# Designing a minibinder against a DUF2255 family protein

The target was a DUF2255 family protein from Weeksellaceae.

Target sequence: MTKQEFKESIDSEILTGIKAGTDDHRFLDIWMVIVDDRIFARSWGIAERSWYNTFLNNENGKIKSGDKVFNIKAKIPEDLYELEEPINNAYMKTYDFGTNAFFAKGLAGKKHVEKTMEFILEDEVV

Starting binder sequence: MLEEIKEFLKNPENLSRVIKILKKAPPELEMDEEEYFELAVEYIQFSIKEGKSFEEMKREVAAV

Backbone model:
């Protein structure tokens, strides 16, 4: 699968699996958004055990969308403040319905905006 | 109203039922008991802001 096809899969799926670091953990189902062909997620967990905090100590991880898995590197985007509104809008466009509305609007809160991570695709896990 | 919401959620049965509602949402939250309590408070506040009364919220929670 190409990186572009995988990004289209992420954008079309409600849930995307994240595995932070190199430890053998299950994929955690979270919300990811695509903005300007870049992959982002915000962490609901703000404590030390969160997937966001794990990436601060180990940039390596994996993303699962459908049946496909890619290795990734995580980074804090250098343009985080410019990305705040586009990412807010992407979450609202995709998830602002039913009970999800509480969570989508909550991710625009400052404590979650500060926990924004970008994922850079590497090789597919075959 | 905040203190009334907190008092309602100090009842473990009420808190447990709100957490069941919150766990129907797709993202996995990686939260402990204290974080879920704070999130449950926020959820009720959000629902009241969106137009529900606190009495309606209590009835919905009781029905979970």
């Amino acid at each position: 699968m190409t990186k572009q096809e995988f990004k289209e899969s992420i954008d079309s799926e409600i849930l995307t699996g994240i595995k932070a670091g190199t430890d053998d953990h299950r994929f955690l189902d979270i919300w990811m958004v695509i903005v300007d062909d870049r992959i982002f997620a915000r962490s609901w967990g703000i404590a030390e055990r969160s997937w966001y905090n794990t990436f601060l100590n180990n940039e390596n991880g994996k993303i699962k969308s459908g049946d496909k898995v890619f290795n990734i590197k995580a980074k804090i985007p250098e343009d985080l403040y410019e990305l705040e509104e586009p990412i807010n809008n992407a979450y609202m466009k995709t998830y602002d319905f039913g009970t999800n509305a509480f969570f989508a609007k909550g991710l625009a809160g400052k404590k979650h905006v500060e926990k924004t991570m970008e994922f850079i695709l590497e090789d597919e896990v075959v | 109203m905040l203190e009334e919401i907190k008092e309602f959620l100090k009842n473990p049965e009420n808190l447990s039922r709100v957490i069941k509602i919150l766990k129907k949402a797709p993202p996995e939250l990686e939260m402990d008991e204290e974080e879920y309590f704070e999130l449950a408070v926020e959820y009720i506040q959000f629902s009241i802001k969106e137009g529900k009364s606190f009495e309606e919220m209590k009835r919905e929670v009781a029905a979970v």

All complexes were modelled, and the binding outcomes drawn from them are predictions rather than measurements.

## The binder loop and its flanking helices

The first mutant was L29Q+E35D+Y43F. In the binder's loop, Leu29 had rested against target Trp44 and Phe103 and shared a backbone hydrogen bond with target Gly45. On helix 3, Glu35 had formed a salt bridge with target Arg49, and Tyr43 had touched target Phe102. Versus the starting design, this mutant was predicted to be the weaker binder. It could not be placed reliably, perhaps because polar glutamine suited the aromatic surface less well than leucine.

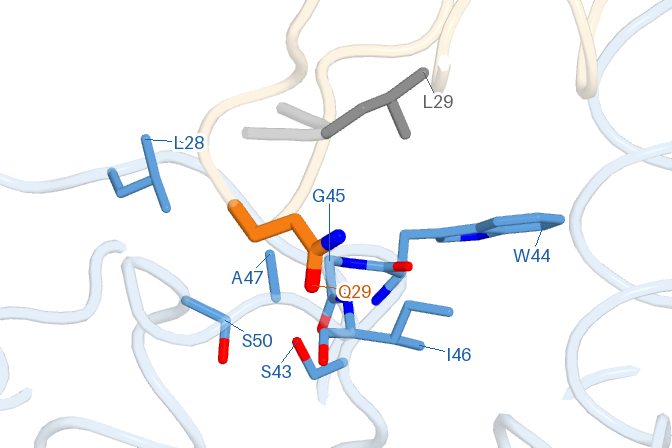
L29Q laid onto the starting pose near target Trp44 and Gly45, with the old side chain gray, the new one orange and target residues blue. Throughout, dashed lines are the polar contacts of just the one model drawn; a bond that most other predictions lack is treated as absent in the text.

In F8Y+R17K+P26M, only the loop's Pro26 had made steady contact, with target Leu15, Trp31 and Asn100. The mutations yielded a binder expected to grip far more firmly than the start, and it became the current lead. Met26 lay against target Trp31, Trp44 and Phe103, while Tyr8 and Lys17 stayed off the interface. The pose shifted: the backbone of binder Ala25 gained a hydrogen bond to target Trp31, and binder Glu28 left target Arg26 and Asp29 to hydrogen-bond with target Trp44, Gly45 and Trp51. Flexible methionine fitting among aromatic rings is a plausible cause, though P26M was never tested alone.

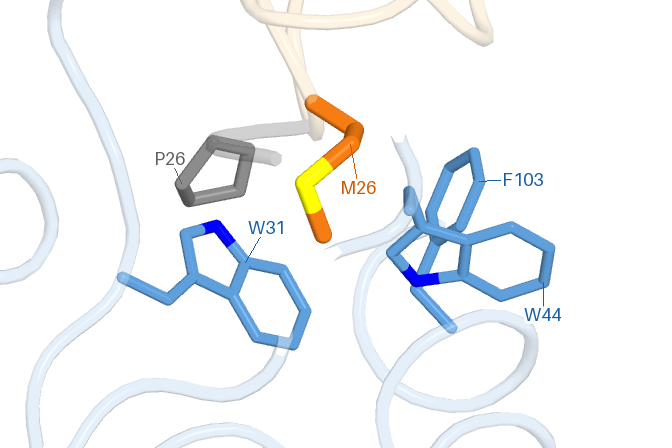
P26M with target Trp31, Trp44 and Phe103, the old binder laid onto the new pose.

I21V+L22V+E42Y+E50K altered helices 2 and 3. Ile21 had touched target Thr99, Leu22 target Phe102 and Phe103, and Glu42 target Phe102, while Glu50 had paired with target Lys105. Predicted binding fell sharply, and no dependable pose emerged. The shorter valines may have left gaps, and Lys50 may have been repelled by the target lysine.

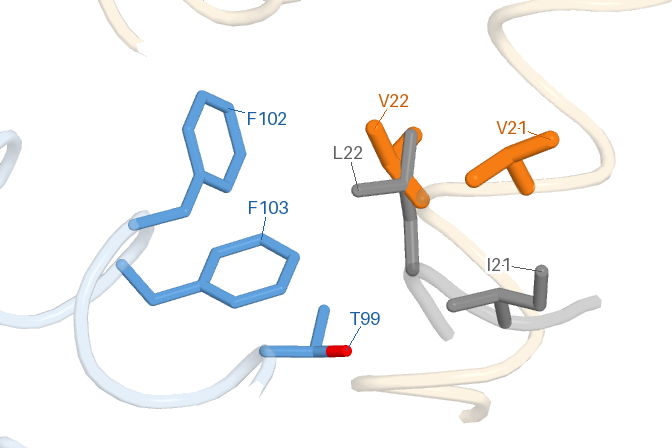
L22V and I21V beside target Thr99, Phe102 and Phe103.

Next came I21Y+A25L+E28K. Ile21 and Ala25 had both met target Thr99, with Ala25 also contacting target Trp31 and Phe103. Glu28 had hydrogen-bonded to target Trp51 and the backbone of target Trp44 and Gly45. Versus the current lead, this was computed to be a much weaker binder. Its placement was uncertain, but a lysine side chain cannot accept hydrogen bonds as glutamate does, and the larger helix residues may have crowded the target.

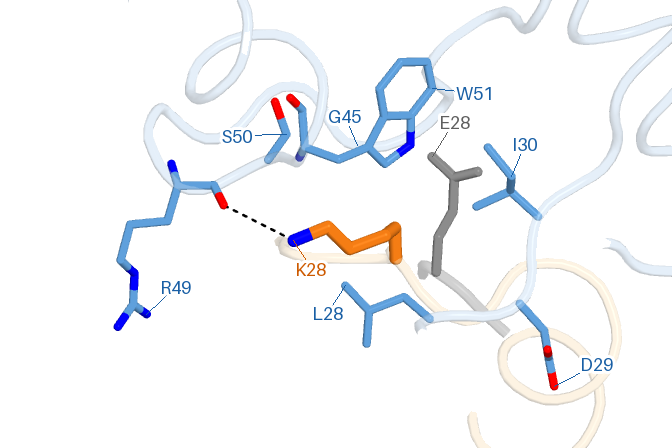
E28K near target Ile30, Gly45 and Trp51.

## Helix 3 and the rim of the interface

E30H+Y43F+E50S replaced the binder's salt-bridge partners for target Arg49 (Glu30) and Lys105 (Glu50), and removed the Tyr43 hydroxyl that had bonded to target Thr99. The resulting binder was predicted to grip about as firmly as the current lead, which was kept. Phe43 still lay against target Thr99 and Phe102, His30 only grazed target Arg49, and Ser50 made no lasting contact. These polar links probably added little, as is common where water competes for them.

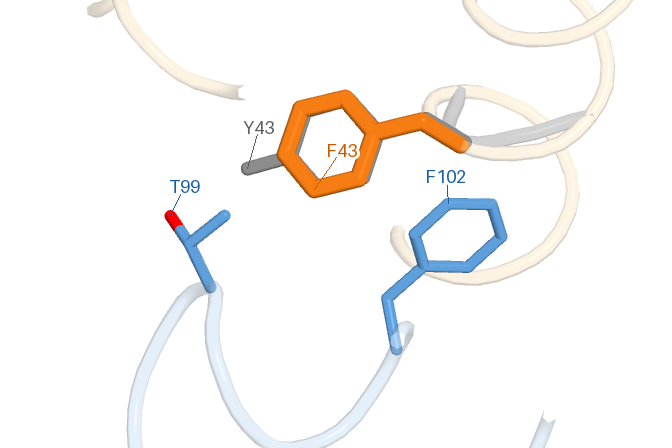
Y43F beside target Thr99 and Phe102.

L22R+A25S+E42A+F46L changed residues facing the target helix that carries Phe102. Binder Leu22, Glu42 and Phe46 had all touched that ring, Phe46 had also reached target Ala101 and Lys105, and Ala25 had sat against target Thr99 and Phe103. Modelled binding was greatly reduced, with no trustworthy pose. Putting charged arginine against the target's phenylalanines was one likely cost.

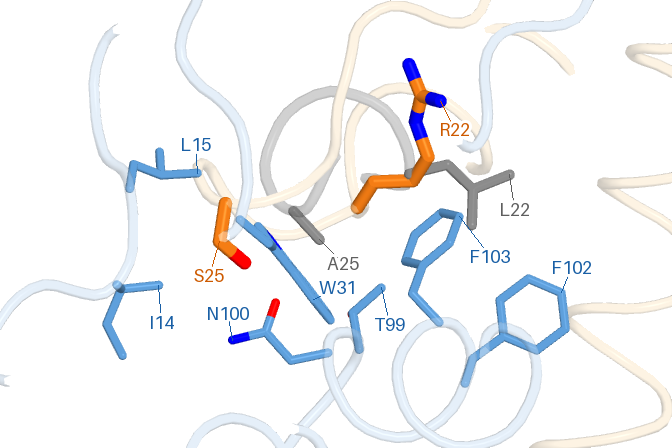
A25S and L22R laid onto the earlier pose, near target Trp31, Thr99, Phe102 and Phe103.

In I21M+E33R+E35Q+Y36F, Ile21 had leaned on target Thr99 and Glu35 had brushed target Ile46, while Glu33 and Tyr36 on helix 3 had no steady partners. Versus the current lead, this mutant was predicted to be the stronger binder, and all its mutations were carried forward. Met21 and Gln35 made only glancing contact, and Arg33 and Phe36 none that lasted. Elsewhere, binder Ala25 gained target Asn100, and binder Leu39 traded target Trp44 for Phe103. The contacts do not clearly explain the gain, which might reflect subtle repacking or the binder's reduced negative charge.

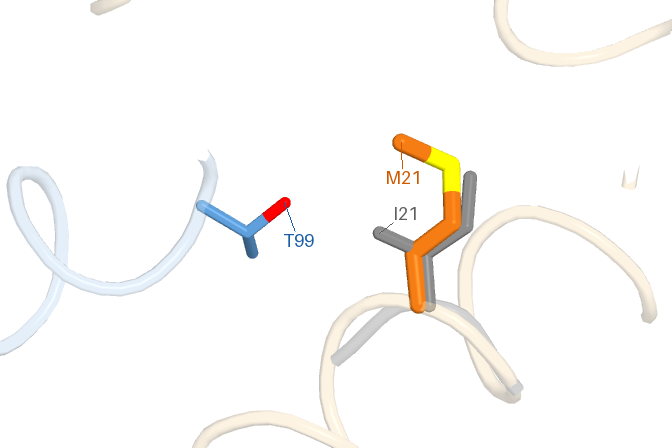
I21M next to target Thr99.

## The patch around target Phe102 and Phe103

L22Q+P27V+E30A+F46M replaced Leu22 and Phe46, which had both contacted target Phe102. In the loop, Pro27 had rested on target Leu15 and Asp29, and Glu30 had skimmed target Ala47. This yielded a binder expected to grip far less firmly than the current lead. No pose was convincing, though the loss of hydrophobic cover over the target ring and of proline's stiffness could both have contributed.

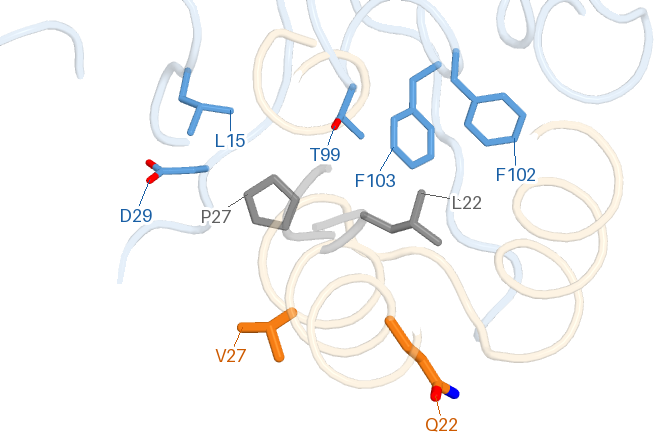
L22Q and P27V laid onto the earlier pose, with target Leu15, Asp29, Phe102 and Phe103.

L22F+L29V+L39M+F46V exchanged hydrophobic residues for others of different shape. Leu22 and Leu39 had met target Phe102 and Phe103, Leu29 target Trp44 and Phe103, and Phe46 target Ala101, Phe102 and Lys105. Predicted binding dropped steeply. Phe22 and Met39 kept both target phenylalanines, but Val29 lost target Phe103, Val46 lost all steady contact, and binder Tyr43 no longer hydrogen-bonded to target Thr99. The valines were probably too short, suggesting that reach mattered as well as hydrophobicity.

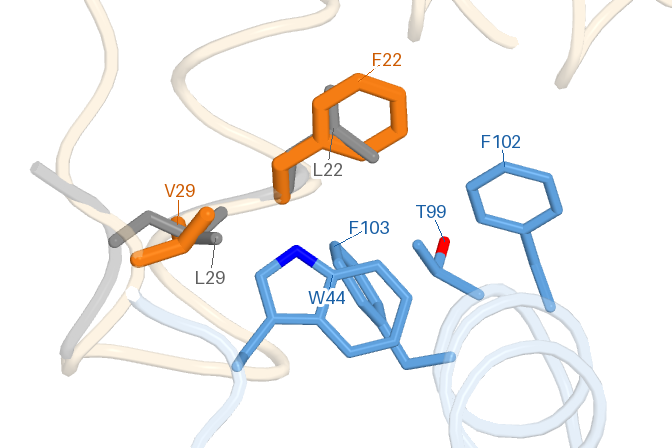
L22F and L29V with target Trp44, Thr99, Phe102 and Phe103.

L22G+E28K+F46L again changed Leu22 and Phe46 beside target Phe102, along with Glu28, the hydrogen-bond partner of target Trp44, Gly45 and Trp51. Versus the current lead, it was modelled as a far weaker binder, and its position remained unresolved. Glycine offers no side chain and tends to loosen helices, which may have compounded the charge reversal in the loop.

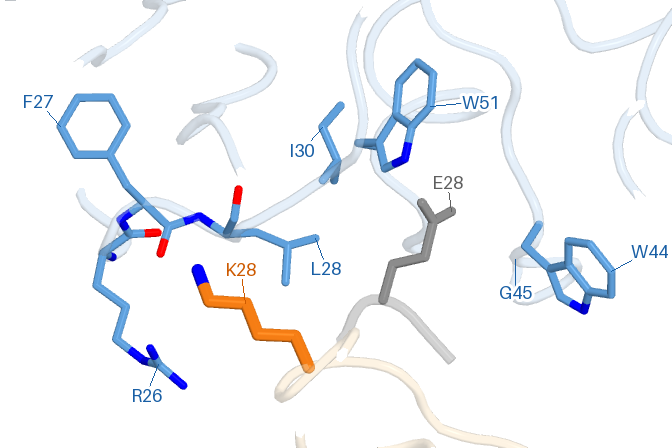
E28K laid onto the earlier pose, near target Arg26, Trp44, Gly45 and Trp51.

## The loop beside target Trp44

M26Y+P27M+L29Y was confined to the loop, where Met26 and Leu29 had shared target Trp44 and Phe103, and Pro27 had touched target Leu15 and Asp29. The resulting binder was predicted to hold the target much less firmly than the current lead. Its contacts could not be assigned, but rigid tyrosine rings may not have fitted where slimmer side chains had.

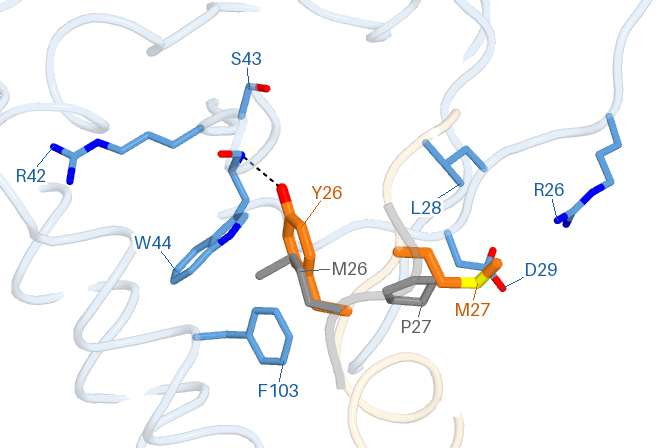
M26Y and P27M near target Asp29, Trp44 and Phe103.

P27G+E28D+Q35G+L39E shortened Glu28, which had reached target Trp44, Gly45 and Trp51, and put a charge in place of Leu39, which had lain against target Phe102 and Phe103. Pro27 had met target Leu15 and Asp29, and Gln35 had grazed target Ile46. Computed binding was heavily reduced. Asp28 paired with target Arg26 and bonded to the backbone of like-charged target Asp29, much as Glu28 had in the starting design. Glu39 left the phenylalanines to hydrogen-bond with target Trp44, binder Met26 lost that tryptophan, and the glycines made little or no contact. The new polar bonds apparently could not repay the lost fit.

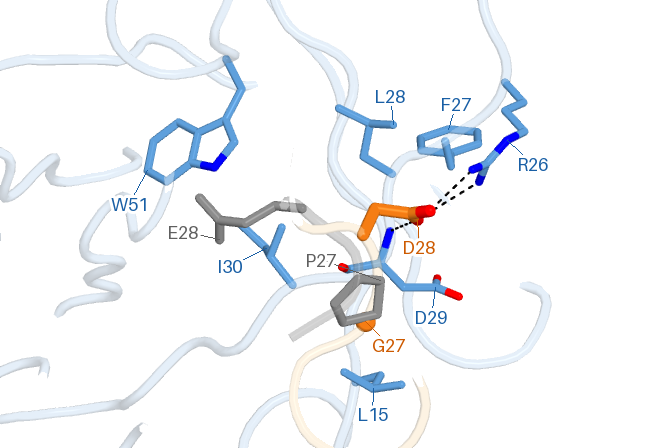
E28D and P27G with target Leu15, Arg26, Asp29 and Trp51.

In K24I+E30D+L39M, Lys24 and Glu30 had lightly touched target Leu15 and Ala47, respectively, and Leu39 had contacted target Phe102 and Phe103. Versus the current lead, the mutant was expected to be the weaker binder. Yet Asp30 gained a salt bridge with target Arg49, Met39 added target Trp44, and Ile24 still brushed target Leu15. The contacts do not account for the decline.

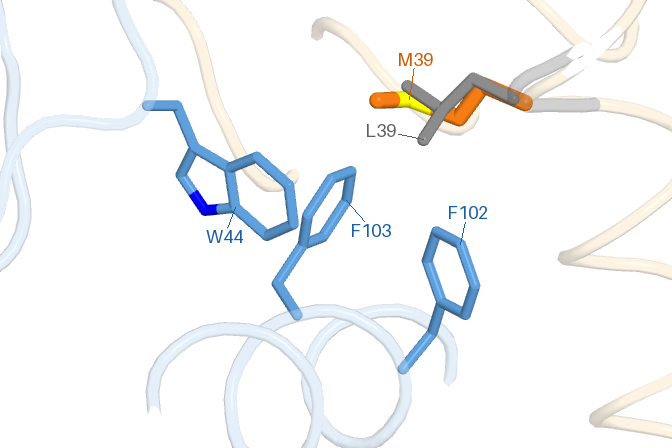
L39M beside target Trp44, Phe102 and Phe103.

M26L+P27R+E28Q changed consecutive loop residues. Met26 had nestled among target Trp31, Trp44 and Phe103, Pro27 had met target Leu15 and Asp29, and Glu28 had bonded to target Trp44, Gly45 and Trp51. Predicted binding was much lower, and no reliable pose was found. Branched leucine and neutral glutamine may have been poor substitutes despite resembling the originals, or the loop may have needed its proline.

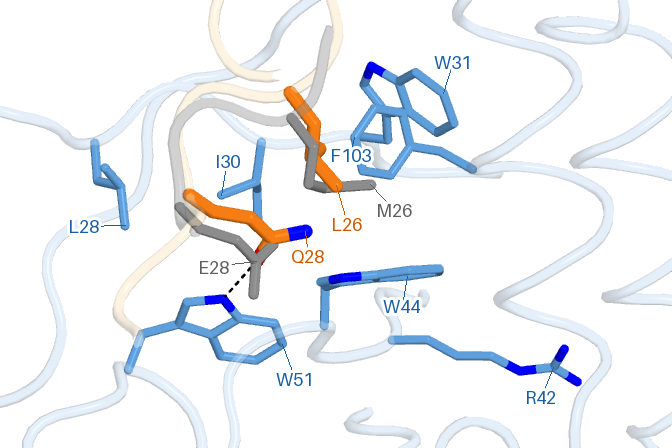
E28Q and M26L with target Trp31, Trp44, Trp51 and Phe103.

## Helix 2 and its junction with the loop

M21K+A25E+E42K placed new charges where Met21 had skimmed target Thr99, Ala25 had tucked against target Thr99, Asn100 and Phe103, and Glu42 had touched target Phe102. It yielded a binder computed to grip far less firmly than the current lead. The complex was poorly defined, possibly because the snug alanine site could not take a larger, charged side chain.

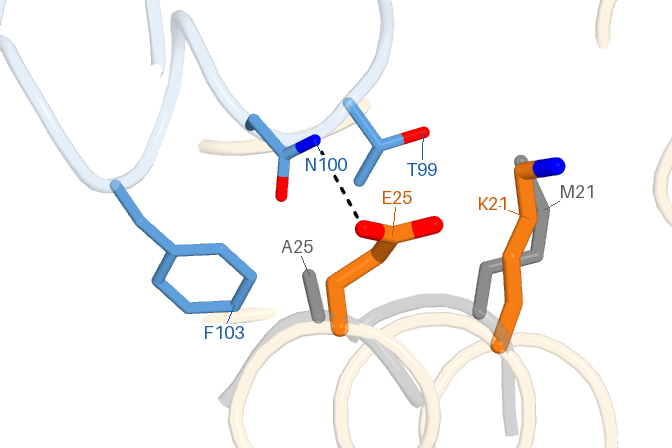
A25E and M21K near target Thr99, Asn100 and Phe103.

Before K24F+A25I+E28L+F46R, Lys24 had grazed target Leu15, Ala25 had sat against target Thr99, Asn100 and Phe103, Glu28 had bonded to target Trp44, Gly45 and Trp51, and Phe46 had spanned target Ala101, Phe102 and Lys105. Versus the current lead, this mutant was predicted to be much weaker, and it had no settled placement. Leucine cannot reproduce glutamate's hydrogen bonds, and arginine near target Lys105 may have added repulsion.

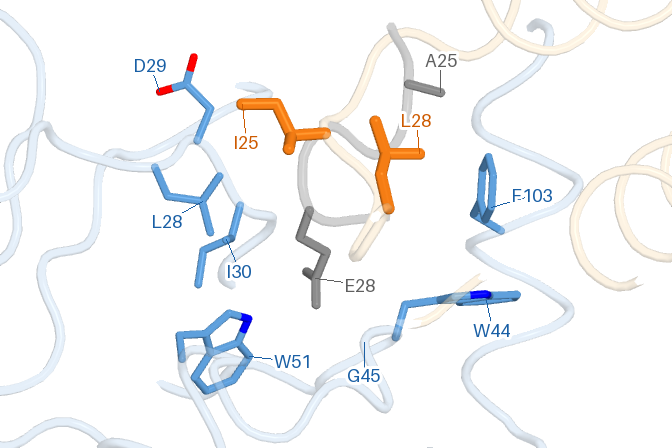
E28L and A25I laid onto the earlier pose, with target Trp44, Gly45, Trp51 and Phe103.

A25L+M26F+L29A+Y43F reshaped the binder around target Phe103, which Ala25, Met26 and Leu29 had all touched; Tyr43 had contacted target Thr99 and Phe102. Modelled binding fell markedly, leaving the pose in doubt. Because Y43F had been tolerated in E30H+Y43F+E50S, crowding at binder positions 25 and 26 or a gap at 29 seemed the likelier cause.

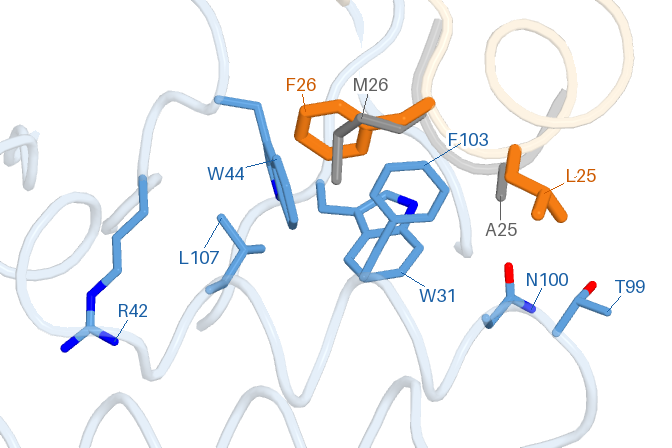
A25L and M26F near target Trp31, Trp44, Asn100 and Phe103.

In A25I+Q35I+Y43L, Ala25 had fitted against target Thr99, Asn100 and Phe103, Gln35 had brushed target Ile46, and Tyr43 had bonded to target Thr99 while touching target Phe102. The resulting binder was expected to hold far less firmly than the current lead. Ile25 kept alanine's contacts and also pressed against target Trp31, Ile35 stayed peripheral, and Leu43 kept its neighbours without the hydrogen bond. Binder Leu39 lost target Phe103. The bulkier Ile25 may have wedged the surfaces apart, although losing the ring at position 43 could also have mattered.

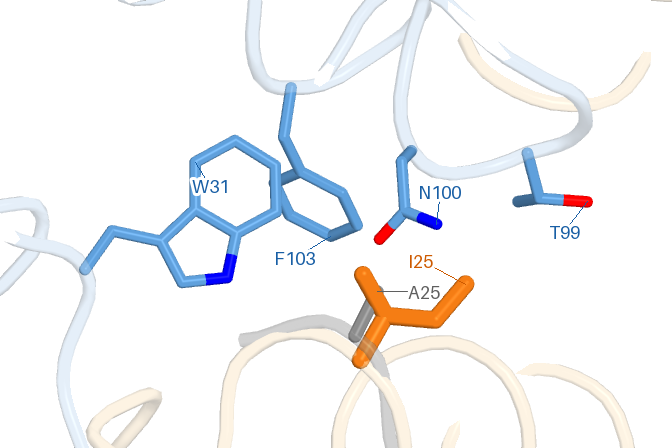
A25I with target Trp31, Thr99, Asn100 and Phe103.

M21I+M26N+M31F+Q35E restored the starting residues at positions 21 and 35, where the current lead lightly touched target Thr99 and Ile46. Met26 had contacted target Trp31, Trp44 and Phe103, and binder Met31 had no steady partner. Predicted binding was greatly reduced. Asn26 no longer reached target Trp31, binder Ala25 lost target Asn100, and binder Leu39 lost target Phe103. Ile21 rested on target Thr99 again, while Phe31 and Glu35 made only faint contact. Short, polar asparagine probably filled the aromatic pocket poorly, though the reversions may have shared the blame.

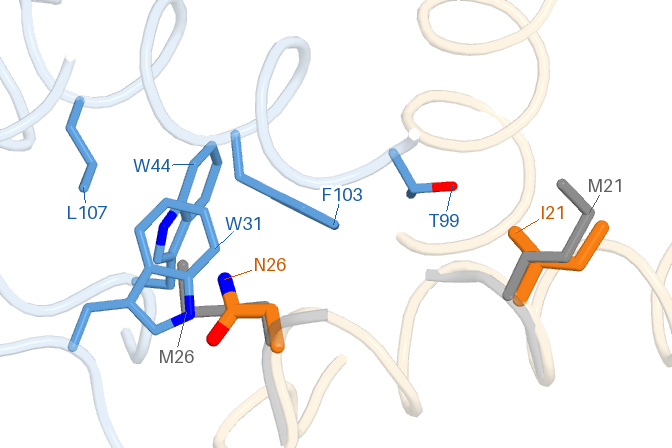
M26N and M21I with target Trp31, Trp44, Thr99 and Phe103.

## The interface as a whole

The best design combined F8Y+R17K+P26M with I21M+E33R+E35Q+Y36F. It was predicted to bind far better than the start, and its interface was modelled with confidence.

Final binder sequence: MLEEIKEYLKNPENLSKVIKMLKKAMPELEMDREQFFELAVEYIQFSIKEGKSFEEMKREVAAV

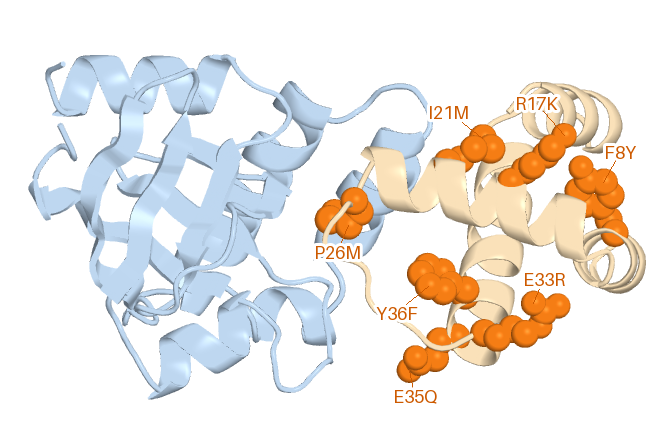
The whole final complex, with the target pale blue, the binder pale orange and side chains that differ from the start as orange spheres.

The predictions favored a binder that covered target Trp31, Trp44, Phe102 and Phe103 with closely fitting hydrophobic side chains. Since every mutant carried several mutations, the preferences at single positions are inferences. In the binder's loop, they pointed to a long, flexible methionine at 26, proline at 27 and leucine at 29. Position 28 appeared to need glutamate, with the length and hydrogen-bond acceptors to engage target Trp51 and the backbone of target Trp44 and Gly45.

On the binder's helices, the predictions favored a small alanine at 25, with its backbone bonded to target Trp31, leucines at 22 and 39 against the target phenylalanines, and aromatic rings at 43 and 46 beside target Phe102. Binder Glu42 touched that ring too, though its own contribution was unclear. The binder's Tyr43 hydroxyl and the salt bridges from positions 30 and 50 seemed dispensable.

The predictions went against mutants that enlarged binder Ala25, replaced Glu28, shortened Leu22, Leu29 or Phe46, or put rings or polar groups in place of Met26. Charged side chains at binder positions 22 and 39 also appeared only in mutants predicted to be much weaker, and an added salt bridge was no guarantee of better predicted binding.